How does a small helical protein hold on to a surface where exposed aromatic and aliphatic side chains lie among aspartates and histidines? It has to cover the nonpolar patches while leaving the polar groups with either a partner or access to water. That is the problem posed by this site on endoribonuclease YbeY from Eubacteriales.

The target sequence is: MDIVINNENNYPIEASYEDTMKKIASLALEKEGLDDNYEVGLTYVSKEEIRDLNRDYRDIDKVTDVLSFPLIEDFSSDETLLGDVVISYEVAQEQAKEYGHSLEREIMFLFTHSILHLLGYDHIEDDERLIMEQRQREILDELKITR

The starting minibinder, 74 residues long, is: MTREERAERLRQMSYFARLVFIHRELEAMLRGMESDDEEALEILRELAGSMSYSVIKALSRIVKEIIRARLEAR

Structure prediction before any mutation:
Amino acid sequence: MDIVINNENNYPIEASYEDTMKKIASLALEKEGLDDNYEVGLTYVSKEEIRDLNRDYRDIDKVTDVLSFPLIEDFSSDETLLGDVVISYEVAQEQAKEYGHSLEREIMFLFTHSILHLLGYDHIEDDERLIMEQRQREILDELKITR
Amino acid sequence: MTREERAERLRQMSYFARLVFIHRELEAMLRGMESDDEEALEILRELAGSMSYSVIKALSRIVKEIIRARLEAR
Repeated sequence: MDIVINNENNYPIEASYEDTMKKIASLALEKEGLDDNYEVGLTYVSKEEIRDLNRDYRDIDKVTDVLSFPLIEDFSSDETLLGDVVISYEVAQEQAKEYGHSLEREIMFLFTHSILHLLGYDHIEDDERLIMEQRQREILDELKITR
Repeated sequence: MTREERAERLRQMSYFARLVFIHRELEAMLRGMESDDEEALEILRELAGSMSYSVIKALSRIVKEIIRARLEAR
């Protein structure tokens, strides 16, 4: 499991976050019956930057907390670029404060959610949403990433 | 930024970051080709070589659509 990190705004991200994120991604892959020979891109952005991406590429001129960029549709292939995760650091800070838990917990929650999107989970229908939320809770609980 | 510095920055980027960078560079070239600014045109000749406006516009559209087809929110 490899993570390519872009942090051009120099947000104060602790070095331990990468190790935790590798564990999250590897555990998510394991639960899908996959090995962990994949690469994930991770970009930390500002509120303005994620709003620009959302507007320019989704036609939604609004701030969001995370964007996901899946690259694999067929996991029987030999492709190893799983996709990208884009996190607004500032939105994660605000949400952590609002929800009453640590910034680390919020970032790991957003990362886990996005990893499930890269693995093909969806939440358009109610039953899909419940399955995705259950898997997300299982991963976070197993790694002891709680409030 | 030199050609070598630009290439090194791209090598260090994730796949999504590369696509966004490329799309923005192609759009900047299109704006430069529509400019009367001789300094901008000189920079553009260095970056674009002999590619026509219509080719650059087609490439920009393709890259944008690749990004749009896959990008998802929470």

All structures and effects on binding described here are computed predictions, not laboratory measurements. Each trial is compared with the baseline, the best design up to that point.

What happens when L71→W enlarges a side chain in the binder's C-terminal tail? The result is a large predicted loss. The leucine lies against target Y57, R58, L67 and F69, whereas the tryptophan variant cannot be placed reliably on the target. A plausible inference is that the indole is too bulky for the space between these residues.

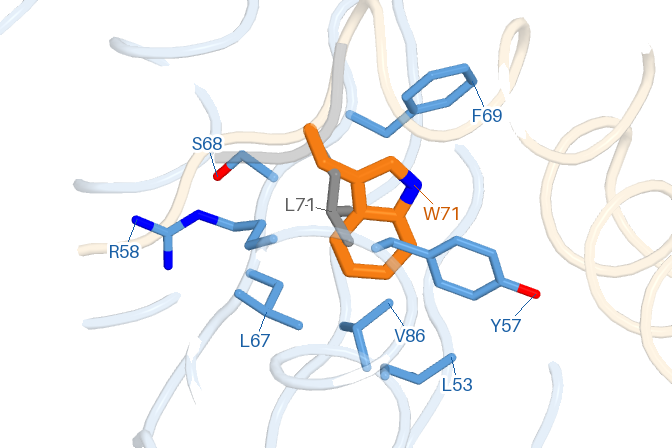
L71→W beside target Y57, R58, L67 and F69, with the old side chain in gray, the new one in orange and target residues in blue. Only one of the repeated predictions is pictured each time, with dashes for its possible hydrogen bonds; some don't hold up in repeat predictions, and the text doesn't count them.

How does the binder fare with S14→L/R74→H? The modelled interface deteriorates sharply. In the baseline, binder S14 touches target V4 and hydrogen-bonds to N6 and D84, while binder R74 forms a salt bridge with target D65. Leucine cannot make those side-chain hydrogen bonds, and histidine is short and mostly neutral. The variant has no dependable bound structure, however, and either substitution could be responsible.

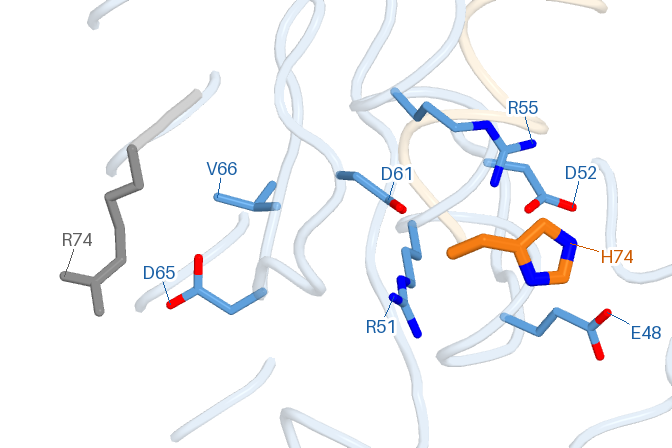
R74→H, with the variant laid onto the earlier design's pose, near target D61, D65 and V66.

What does R74→F do on its own? Predicted binding is about the same, so arginine stays. The arginine pairs with target D65 and rests against V66, L110 and H113. Phenylalanine keeps V66 and H113 and reaches S114, H117 and H123, so new ring contacts may offset the missing salt bridge.

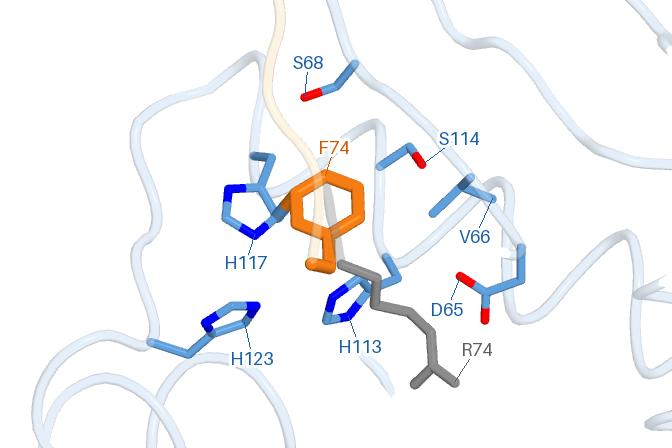
R74→F among target D65, V66, H113, H117 and H123.

And if R74→K keeps the positive charge? The substitution is computed to be neutral and is not kept. Lysine preserves the salt bridge to target D65 and the contacts with V66 and H113, loses L110, and adds a backbone hydrogen bond to H123. The binder's terminal residue seems to have several comparable ways to settle.

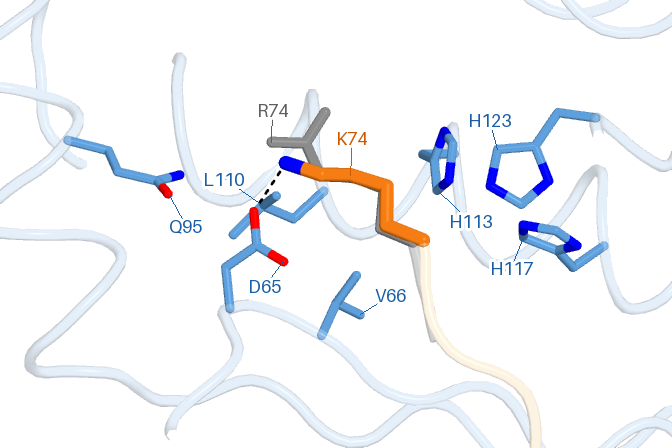
R74→K near target D65, V66, H113 and H123.

What follows from R70→N in the binder's fourth helix? There is no appreciable predicted change, and the baseline stands. Arginine contacts target F69, P70 and L71, hydrogen-bonds to the P70 backbone and forms a salt bridge with E73. Asparagine retains only F69, which suggests that the other interactions are worth little, perhaps because water competes for the polar ones.

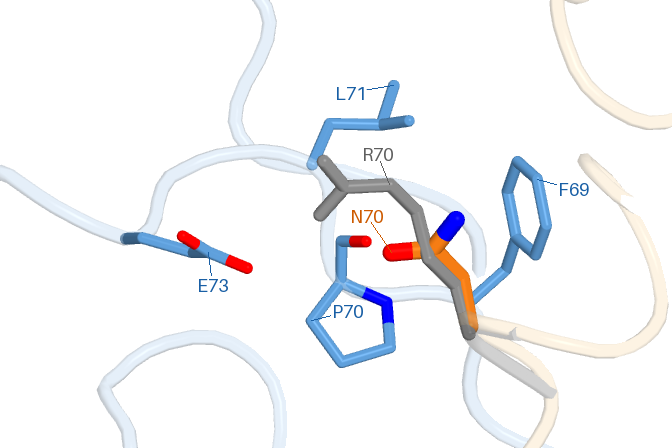
R70→N beside target F69, P70, L71 and E73.

What is the effect of A48→G in a binder loop? It brings a predicted gain and enters the baseline. Neither residue has a persistent contact with the target, so the contacts do not explain the result. Glycine allows backbone angles that alanine disfavors and might ease the turn between helices.

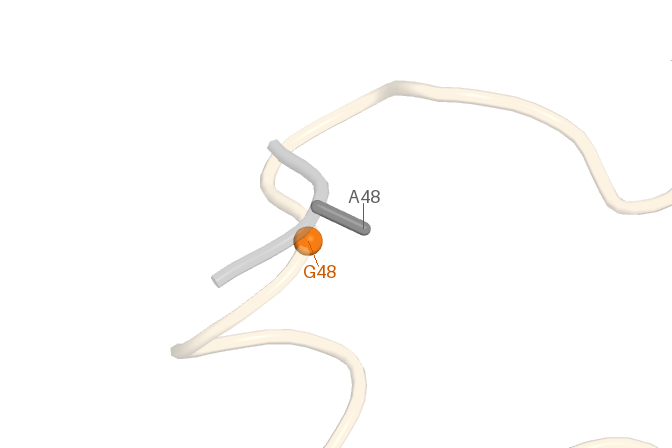
A48→G, with no target residue close enough to draw.

How does this baseline respond to R70→F/R74→M? Modelled binding holds level, and the pair is set aside. Binder position 70 keeps target F69 but gives up target L71. Methionine at 74 loses target D65 and L110, retains V66 and H113, and adds H117. Neither positive charge appears essential when nonpolar packing remains.

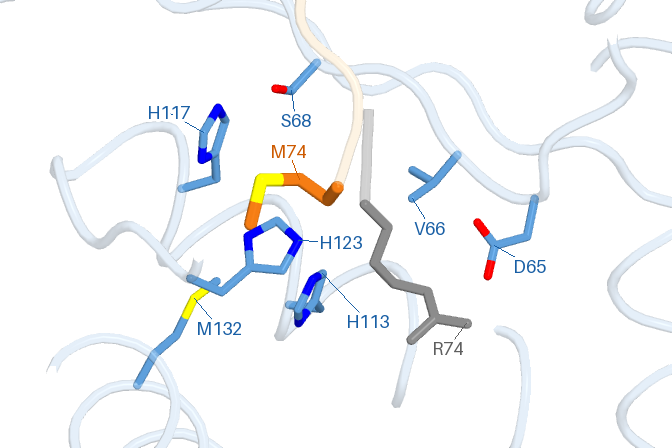
R74→M near target D65, V66, H113 and H117.

What comes of S14→N, just before the binder's second helix? The computed outcome is essentially unchanged, so serine remains. Its hydrogen bonds to target N6 and D84 give way to bonds from asparagine to T43 and the backbone of V4 and L42, with packing against V4 and G41. One polar network seems to stand in for another.

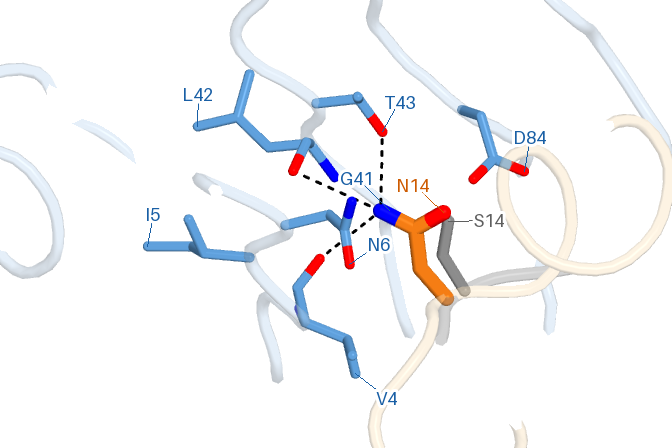
S14→N among target V4, N6, G41, L42, T43 and D84.

Where does Y15→Q/A73→L lead? The pair is computed to be unfavorable. Binder Y15 covers target F69 and L71, but glutamine reaches only L71. Leucine at 73 presses against target R58 and T64, which alanine merely brushes. Nearby, binder L71 gains a backbone hydrogen bond to target R58, while binder R74 loses its packing against target D65 and L110. The cost could come from the missing ring, a shifted tail or both.

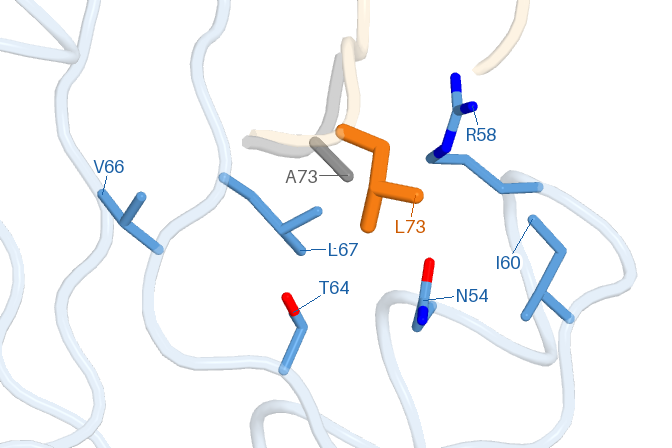
A73→L beside target R58, T64, V66 and L67.

What if E72→Q removes a negative charge from the tail? Predicted binding hardly moves, and glutamate is retained. Both residues lie against target P70 and make a backbone-to-backbone hydrogen bond with S68, which needs no particular side chain. Glutamine adds a hydrogen bond to target H117, though glutamate also makes one in the starting design.

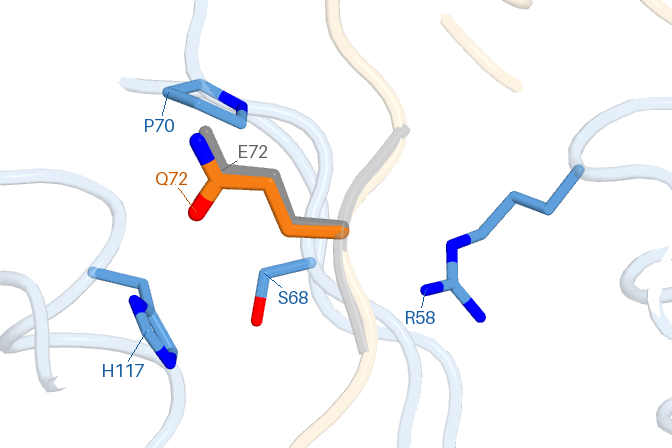
E72→Q near target R58, S68, P70 and H117.

How does H23→Y, an exchange of rings in the second helix, turn out? It is computed to be strongly unfavorable. Histidine both packs against target Y57 and hydrogen-bonds to it, and with tyrosine no trustworthy arrangement of the complex emerges. The longer side chain probably cannot reproduce that geometry.

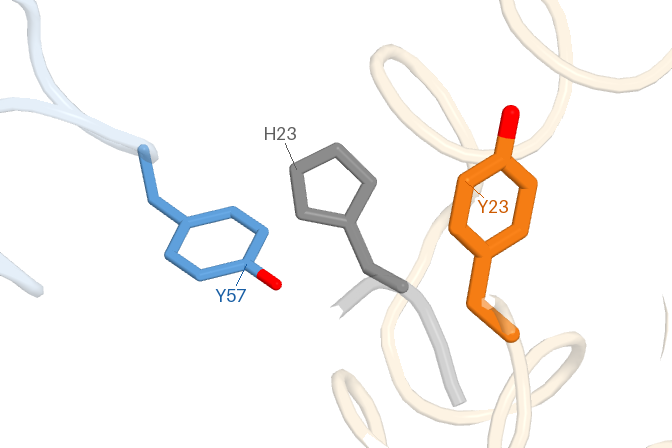
H23→Y next to target Y57.

What does A17→V do in the same helix? The modelled interface is no better and no worse, so alanine stays. Alanine only grazes target N6, T43 and D84, while valine settles against T43. That small addition may be balanced by valine's poorer fit to a helical backbone.

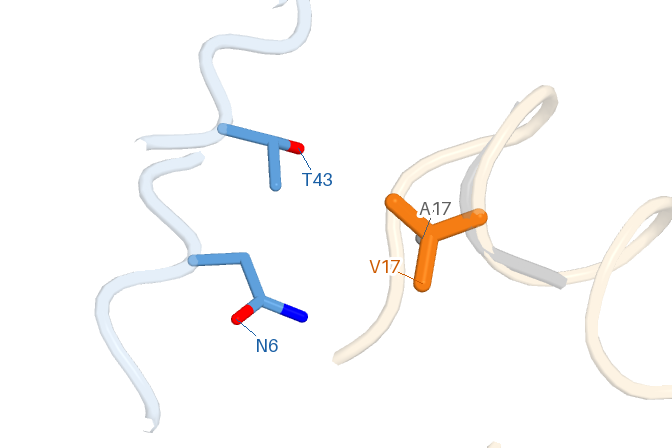
A17→V beside target N6 and T43.

What results from V55→E/A69→P, both in the fourth helix? The modelled interface improves, and both substitutions are carried forward. Neither position is in steady contact with the target before or after, but binder I67 now reaches target F69. Proline might reshape the helix end, and glutamate might suit an exposed position, but their effects cannot be separated here.

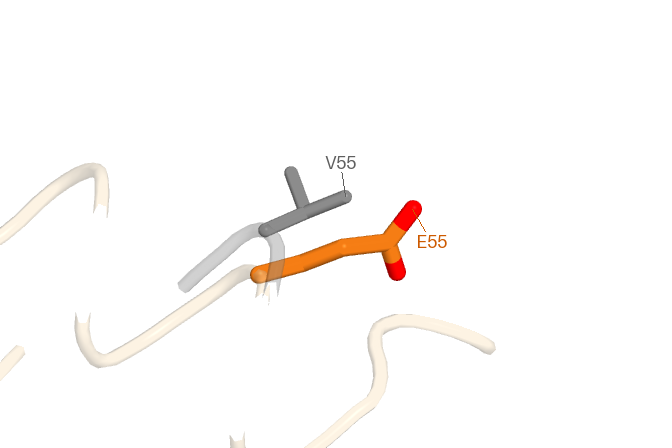
V55→E, with no target residue near enough to be shown.

How does R24→E/R70→Q compare with the updated baseline? It gives a predicted loss. Binder position 70 still touches target F69, but binder I67 no longer does. Binder R24 skirts target D52, L53 and D56, whereas glutamate makes no lasting contact. Since other replacements at 70 are tolerated, repulsion from those aspartates is a reasonable suspicion, though R24→E is not tested alone.

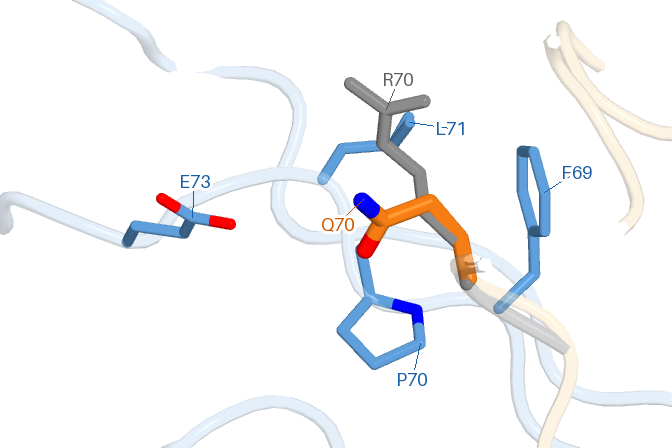
R70→Q near target F69, P70, L71 and E73.

What about A40→G in the binder's third helix? The substitution is computed to be favorable and joins the baseline. Position 40 has no stable target contact with either residue, and the one change elsewhere is that binder V20 stops touching target Y57. These contacts offer no explanation for the gain.

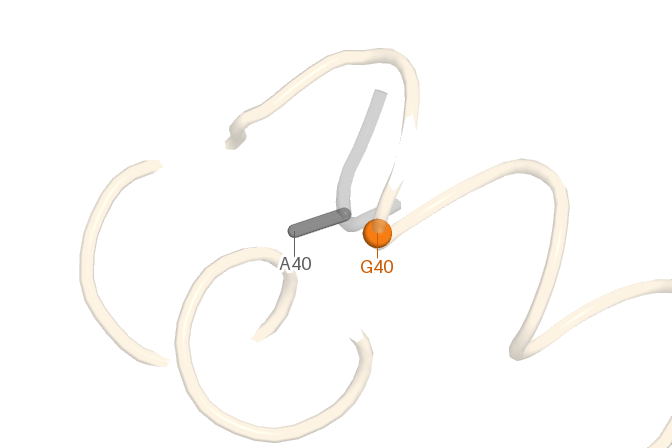
A40→G, with no target residue within drawing range.

What is the outcome of R24→H/L71→S? A large predicted loss follows. The variant has no reliable placement, so its contacts are unknown. Serine is probably too small and polar to replace leucine against target Y57, R58, L67 and F69, although removing the binder's arginine near target D52 and D56 may also contribute.

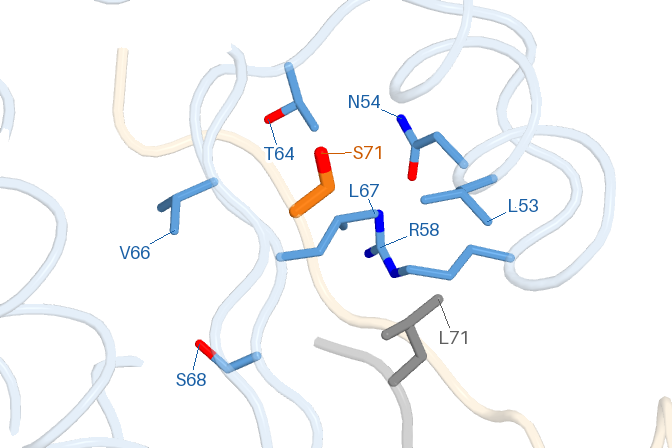
L71→S, with the variant laid onto the earlier design's pose, near target L53, R58, L67 and S68.

How does the design respond to Y15→M/R68→L? The modelled interface deteriorates greatly. Methionine at 15 keeps target L71 but loses F69. Leucine at 68 keeps target Y57 and gains F69, but forfeits the salt bridge to D59. The lost aromatic contact, the lost charge pair or both may account for the decline.

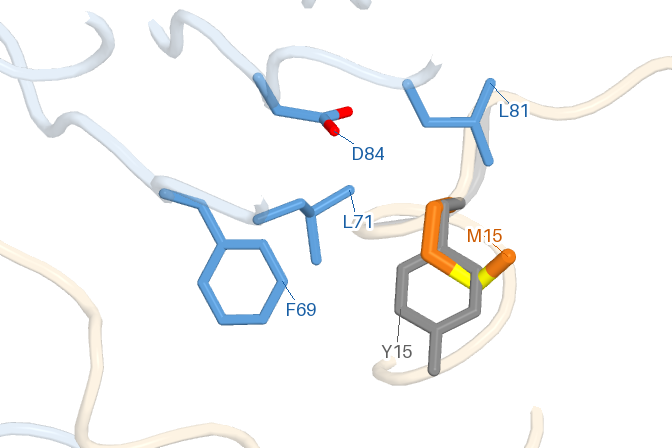
Y15→M beside target F69, L71, L81 and D84.

The best design overall carries A40→G/A48→G/V55→E/A69→P and is predicted to be far better than the start. Its sequence is: MTREERAERLRQMSYFARLVFIHRELEAMLRGMESDDEEGLEILRELGGSMSYSEIKALSRIVKEIIRPRLEAR

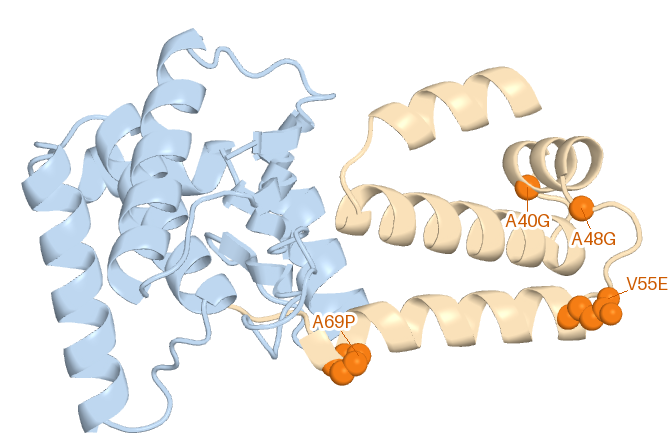
The whole final complex, with the target in pale blue, the binder in pale orange and the side chains that differ from the start as orange spheres.

The predictions favor a binder that covers target Y57 and F69 with well-fitted side chains. Binder Y15, F16, L19, I67 and R70 gather around F69, and binder H23, K64, I67 and R68 around Y57, with binder L71 touching both. Binder F16 and V20 also cover target L53. The clearest preferences are for leucine at 71 and a compact, hydrogen-bonding histidine at 23, where larger aromatic replacements are best avoided. Paired substitutions suggest, less firmly, keeping an aromatic ring at 15, arginine at 68 opposite target D59, a small residue at 73 and no negative charge at 24.

Around this core, the predictions favor a small hydrogen-bonding residue at binder position 14, and binder R9 pairs with target E8, though that position is never varied. Positions 70 and 74 accept varied side chains, and 72 accepts an acid or an amide while holding its backbone bond to target S68. The predicted gains all come from positions without steady target contact, which suggests keeping the contact residues in place and supporting them with glycines at 40 and 48 and the combination of E55 and P69.